Designing a minibinder for a Microbacterium transcriptional regulator

A tryptophan stands on one of the strands of this site, with valines and leucines nearby and a loop rich in arginine to one side. The target is a helix-turn-helix transcriptional regulator from Microbacterium, possibly just one domain of it, and the binder is a 67-residue miniprotein with two helices and a trailing loop. Every structure and binding change here is a computer prediction, and none has been measured.

Target sequence: MQRAIADRRLVRVAYEGAARSGPSVLLPLVVGSRGARWYLLAAPARNGTADLDGIRTYRVDRIIALDVLEEHGAPPDGFDGPALWRRMVEEVEGLRGEARALVRVEPWALRALRDRFGRQGRPVDGRPHVVEVRAQSVPALAEQLAGWADAIEVLEPTEVRRALRELGERIVRRHRDP

Starting binder: MSEEEARKQLKELADILLELLAILVQNGSLSEEDEKKKEEVAQKMKDIYIKVYGFPEEDFSVIIIIQ

The binder's first helix lays L17, L18, L21 and V25 against nonpolar target residues, its second helix reaches the tryptophan, W38, and its loop runs past the target's P82 and W85. Each variant is made from the best design so far and compared with it.

What happens when the binder takes V25S/I64E? The variant ranks far worse, and the model cannot place it with confidence. V25, in the first helix, had nestled against the target's I63, A65 and L66, while the binder's I64, in the loop, lay against target W85. Both mutations put polar groups into greasy contacts, a likely cost, though their shares cannot be separated.

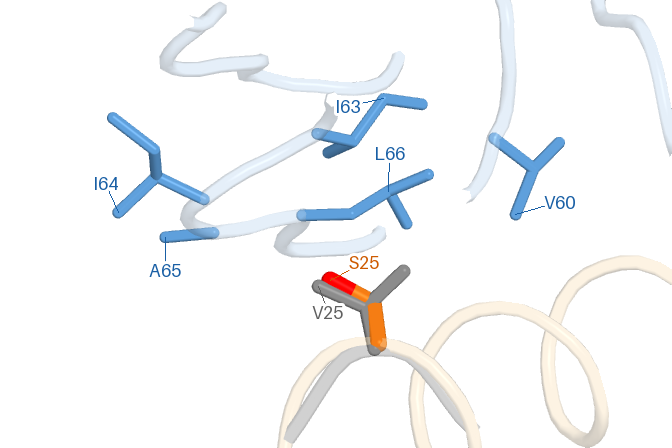
V25S laid onto the earlier pose near target V60, I63, I64, A65 and L66, with the old side chain gray, the new one orange and target residues blue. Each close-up shows one of several predicted models, with close polar atoms joined by dashes; the text goes by what most predictions agree on, which may be fewer bonds.

Does L10I, in the first helix, matter? The ranking hardly moves. Neither leucine nor isoleucine makes lasting contact with the target, so this swap of similar side chains has little to act on. L10 stays.

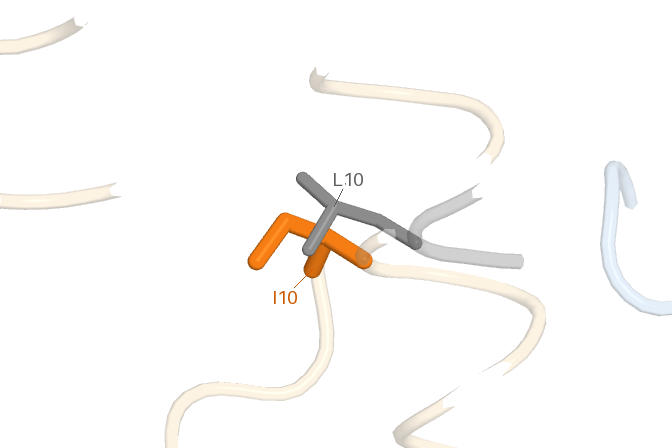
L10I, with no target residue close enough to draw.

How about E19M, further along that helix? It is expected to make little difference. The glutamate forms a salt bridge with target R9, whereas methionine leans against target V68. A nonpolar contact may roughly repay the lost charge pairing, and E19 is retained.

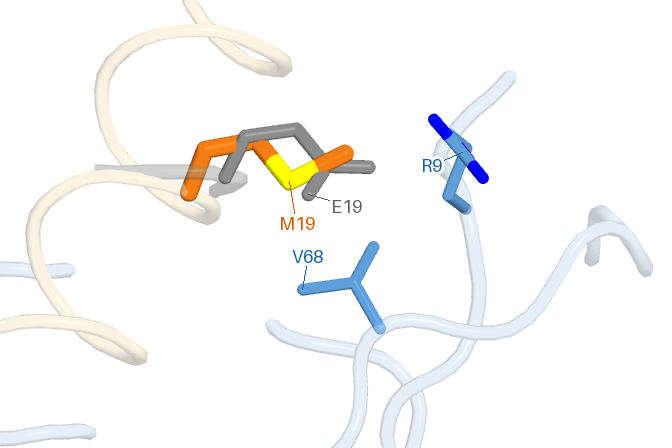
E19M with target R9 and V68.

What does V62I do in the binder's loop? It ranks about level with the starting design. Valine rests against target S33 and R34, while the slightly larger isoleucine only brushes G32, S33 and R96. The extra carbon seems to find no pocket to fill, and the mutation is not kept.

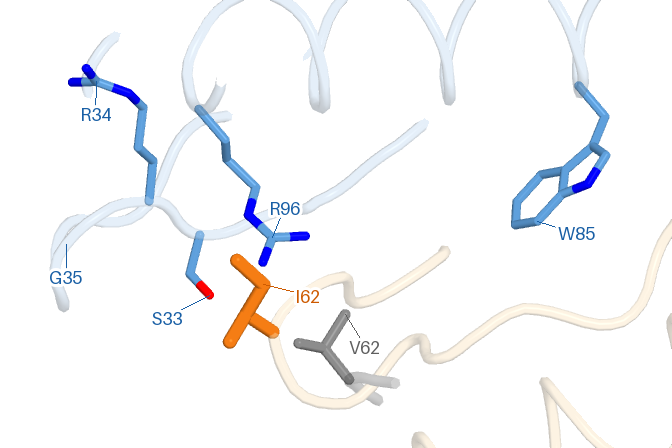
V62I with target S33, R34, G35, W85 and R96.

And F55M, earlier in the loop? Predicted binding is essentially unchanged. Phenylalanine and methionine both sit against target P82, suggesting that a flexible nonpolar chain can cover this proline about as well as a ring. The starting design remains the best so far.

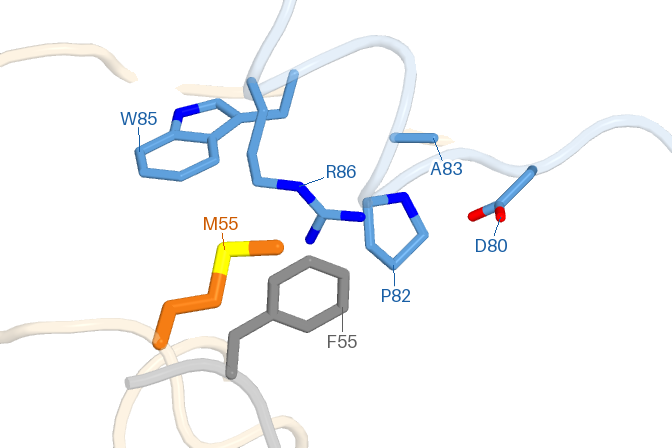
F55M with target D80, P82, A83, W85 and R86.

How does L18N/K38E fare? This pair is expected to hurt badly, and no reliable pose emerges. L18, in the first helix, had fitted among target V11, P28 and V68, and the binder's K38, in the second helix, lay along target W38. Asparagine is a poor match for a nonpolar patch, and glutamate lacks the long, positively tipped chain that suits an aromatic face. Either or both could be responsible.

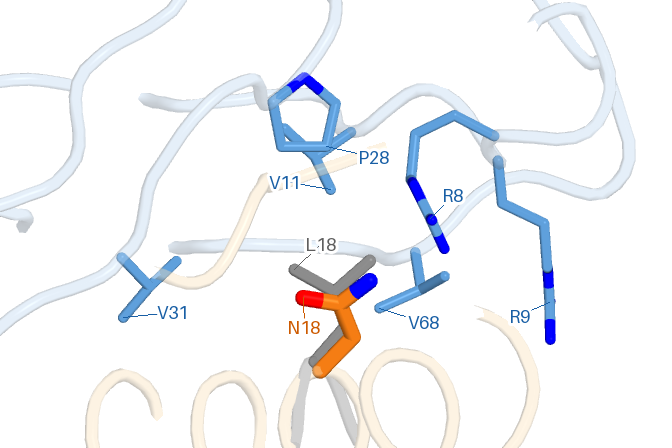
L18N laid onto the earlier pose, with target R8, R9, V11, P28, V31 and V68.

What comes of F55Y, which adds a hydroxyl to the loop's ring? The variant ranks better and becomes the best design so far. Where phenylalanine touched target P82, tyrosine reaches M1, A4 and W85. Its polar tip may suit a partly exposed spot, letting the ring bridge the target's N-terminal segment and the region around W85.

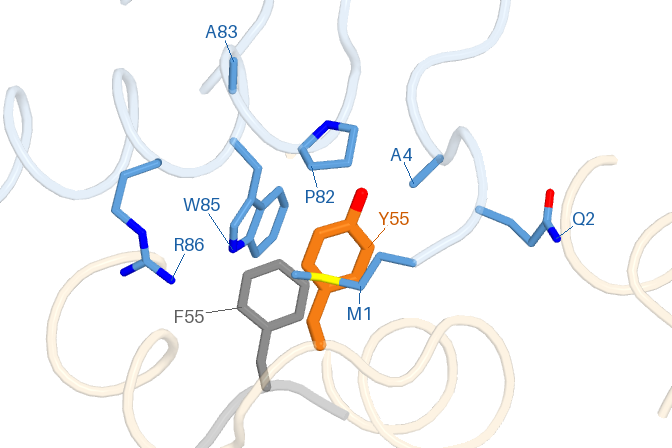
F55Y with target M1, Q2, A4, P82, A83, W85 and R86.

With that tyrosine in place, what does A22K/Y55M do? It ranks worse, so both mutations are dropped. In the first helix, A22 only grazed target L66 and V68, and lysine now lies against V68. M55 contacts target P82 and W85 but gives up M1 and A4. The binder's I64 gains contact with W85, while its D59 loses a hydrogen bond to W85 and contact with target V89. Since methionine earlier only matched phenylalanine, losing the tyrosine is a plausible cause, but the lysine may contribute.

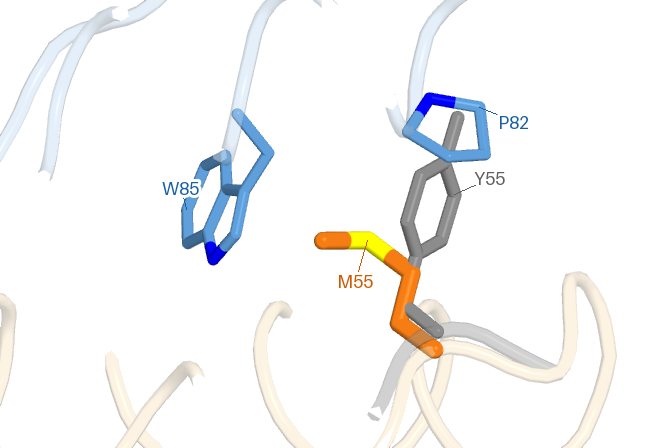
Y55M with target P82 and W85, the old binder laid onto the new pose.

What about reversing a charge in the first helix with R7E? This is expected to hurt, and R7 stays. The arginine skimmed target residues R3 through A6, whereas glutamate settles against I5. Further off, the binder's F60 picks up target P82, but Y55 and D59 lose their hold on W85. The loop appears to shift, although the local contacts do not make the penalty clear.

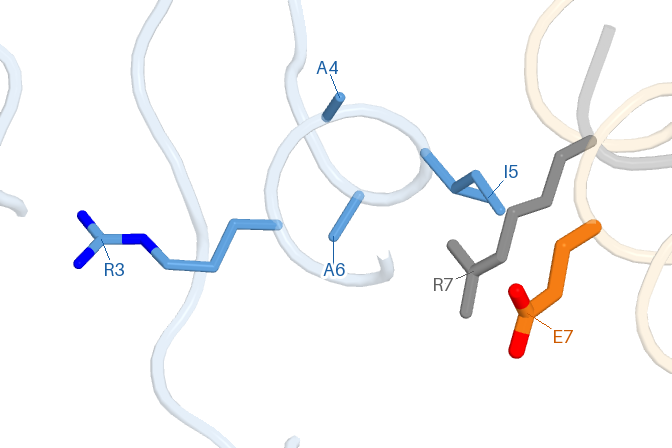
R7E with target R3, A4, I5 and A6.

What if V62G removes a loop side chain altogether? The ranking improves, and the glycine is carried forward. In the current design, valine made only glancing contact with target R34, V92, E93 and R96, and glycine just brushes S33. Elsewhere, the binder's Y55 gains a hydrogen bond to the backbone of target A4, L18 meets target R9, and D59 meets target P82. Glycine's flexibility may let the loop settle differently. Y55 and D59 again let go of W85, so that loss alone probably does not explain the result for R7E.

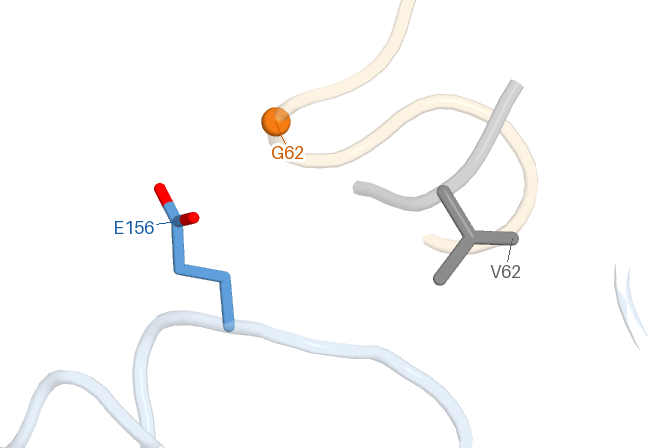
V62G with target E156, the old binder laid onto the new pose.

Does E3Y, near the binder's N-terminus, change anything? No real shift in binding is predicted. Glutamate hydrogen bonds to target Q2, and tyrosine rests against the same residue instead. It looks like an even trade at the edge of the interface, and E3 remains.

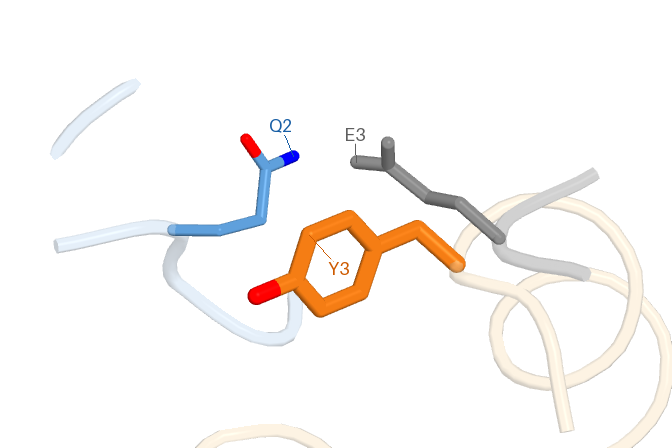
E3Y with target Q2.

What is the effect of I66V, near the binder's other end? The variant ranks worse and is set aside. Both side chains touch target V31, but the binder's K11 loses contact with target H72, and Y55 loses its hydrogen bond to the A4 backbone. The longer isoleucine may help seat the loop, with effects beyond its immediate neighbors.

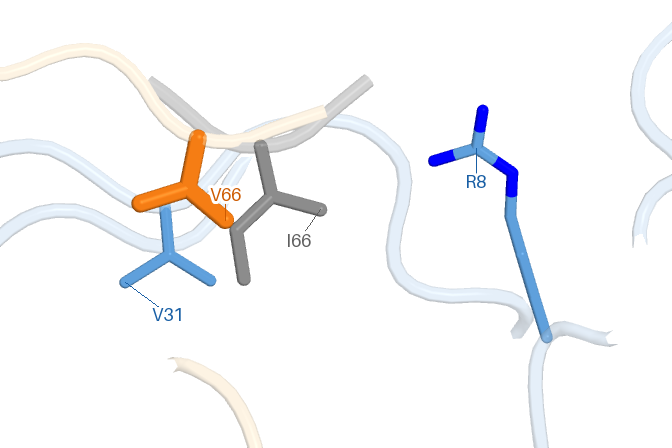
I66V with target R8 and V31.

How does K11S/Q26K, a pair in the first helix, turn out? It is expected to help, and both mutations join the best design so far. K11 lay against target D7 and H72, while the small serine hydrogen bonds to the backbone of D7. Position 26 has no persistent target contact as either glutamine or lysine. The serine's bond is the more visible explanation, but neither mutation is tested alone.

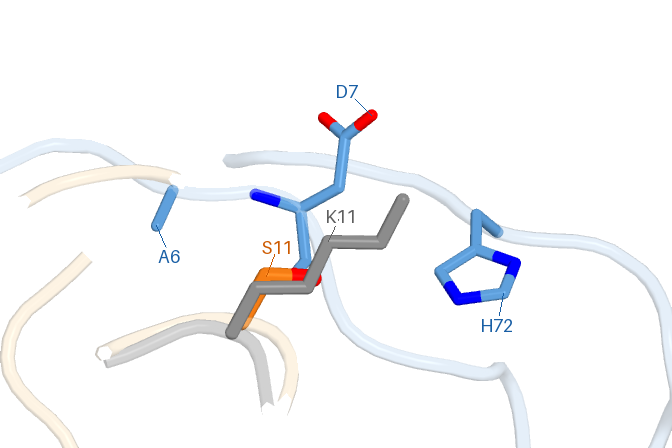
K11S with target A6, D7 and H72.

Where does I63S/I64Y, in the binder's loop, leave things? It ranks below the best design so far and is not adopted. Position 63 only skims target S33 before and after. The binder's I64 had light contact with target V30, V31 and G32, whereas tyrosine reaches P82 and W85. Binder R7 gains contact with target A6, but L17 and L21 both come away from target W38. The new contacts may come at the expense of the helix's fit, though the blame cannot be assigned to one mutation.

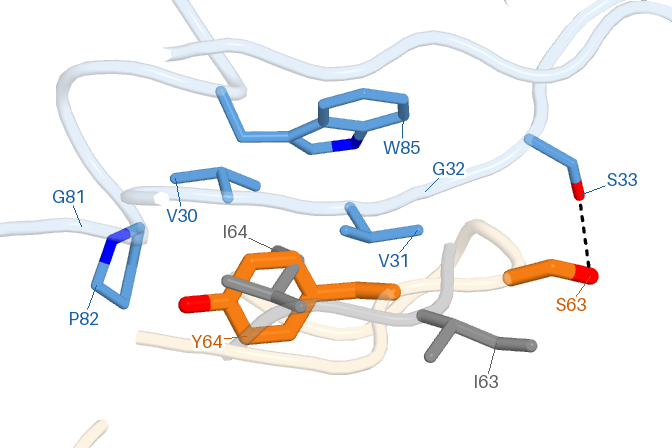
I64Y and I63S with target V30, V31, G32, S33, G81, P82 and W85.

What does A14E do, midway along the first helix? It is expected to hurt a great deal, so the alanine stays. A14 lightly touches target R8, and glutamate brushes A6, D7 and R8 without forming a salt bridge. The binder's D15 loses its hydrogen bonds to target H72 and the R9 backbone, and L17 leaves target V31. A larger, charged side chain probably cannot fit here without pushing the helix away.

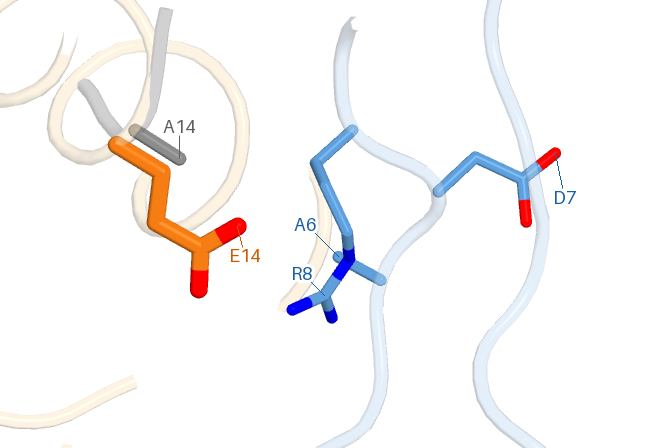
A14E with target A6, D7 and R8.

And L18E, one helical turn further on? It ranks far worse and is discarded. Leucine contacts target R8, R9, P28 and V68, while glutamate trades these for a salt bridge with R8. The binder's I66 gains contact with target G81 and its Q67 with target P28, but S11 and D15 lose their hydrogen bonds to the target backbone. Charge pairing seems a poor substitute for leucine's nonpolar bulk, which also fits the earlier result for L18N/K38E.

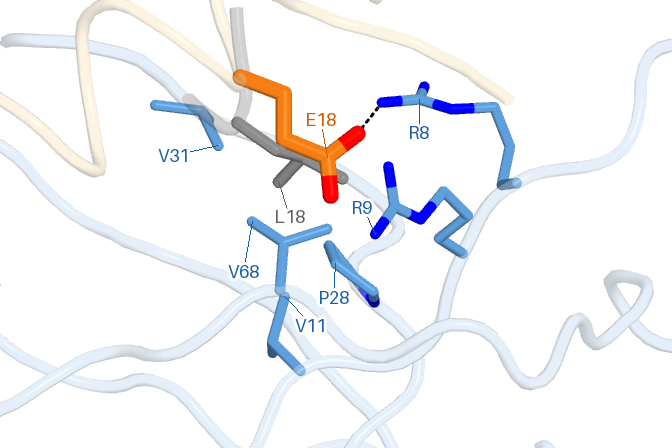
L18E with target R8, R9, V11, P28, V31 and V68.

The best design overall carries K11S/Q26K/F55Y/V62G. It ranks far better than the start, and its predicted interface is confident.

Final binder: MSEEEARKQLSELADILLELLAILVKNGSLSEEDEKKKEEVAQKMKDIYIKVYGYPEEDFSGIIIIQ

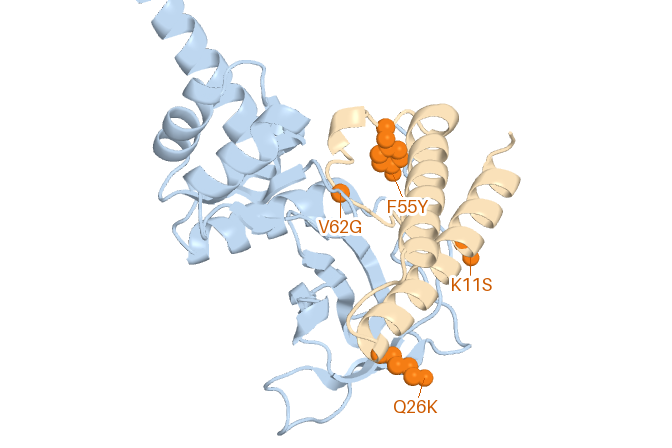
The final complex, with the target pale blue, the binder pale orange and side chains that differ from the start as orange spheres.

For this target, the predictions favor a helix with a nonpolar face. The binder's L17, L21, L24 and V25 cover target V31, W38, V60, I63, A65 and L66, while L18 sits between the arginine-rich loop and P28 and V68. Binder K38 also lies against target W38. Of these positions, only 18 is tested alone, and it favors leucine strongly over glutamate.

Beside that face, the predictions favor short side chains that let the helix approach the target's backbone: alanine at 14, with S11 and D15 hydrogen bonding to the backbone of target D7 and R9. Binder positions 3, 10 and 19 tolerate the swaps tried. In the binder's loop, the preferred residues are tyrosine at 55, bonding to target A4 and touching P82, glycine at 62 and isoleucine at 66. They are accompanied by a salt bridge from binder D59 to target R86 and hydrogen bonds from binder Q67 to target A6 and R8.

The predictions argue against making the nonpolar face polar, shortening the binder's I66, or adding glutamate simply because target arginines are close. At binder positions 7, 14 and 18, glutamate is expected to weaken binding, even where it forms a salt bridge.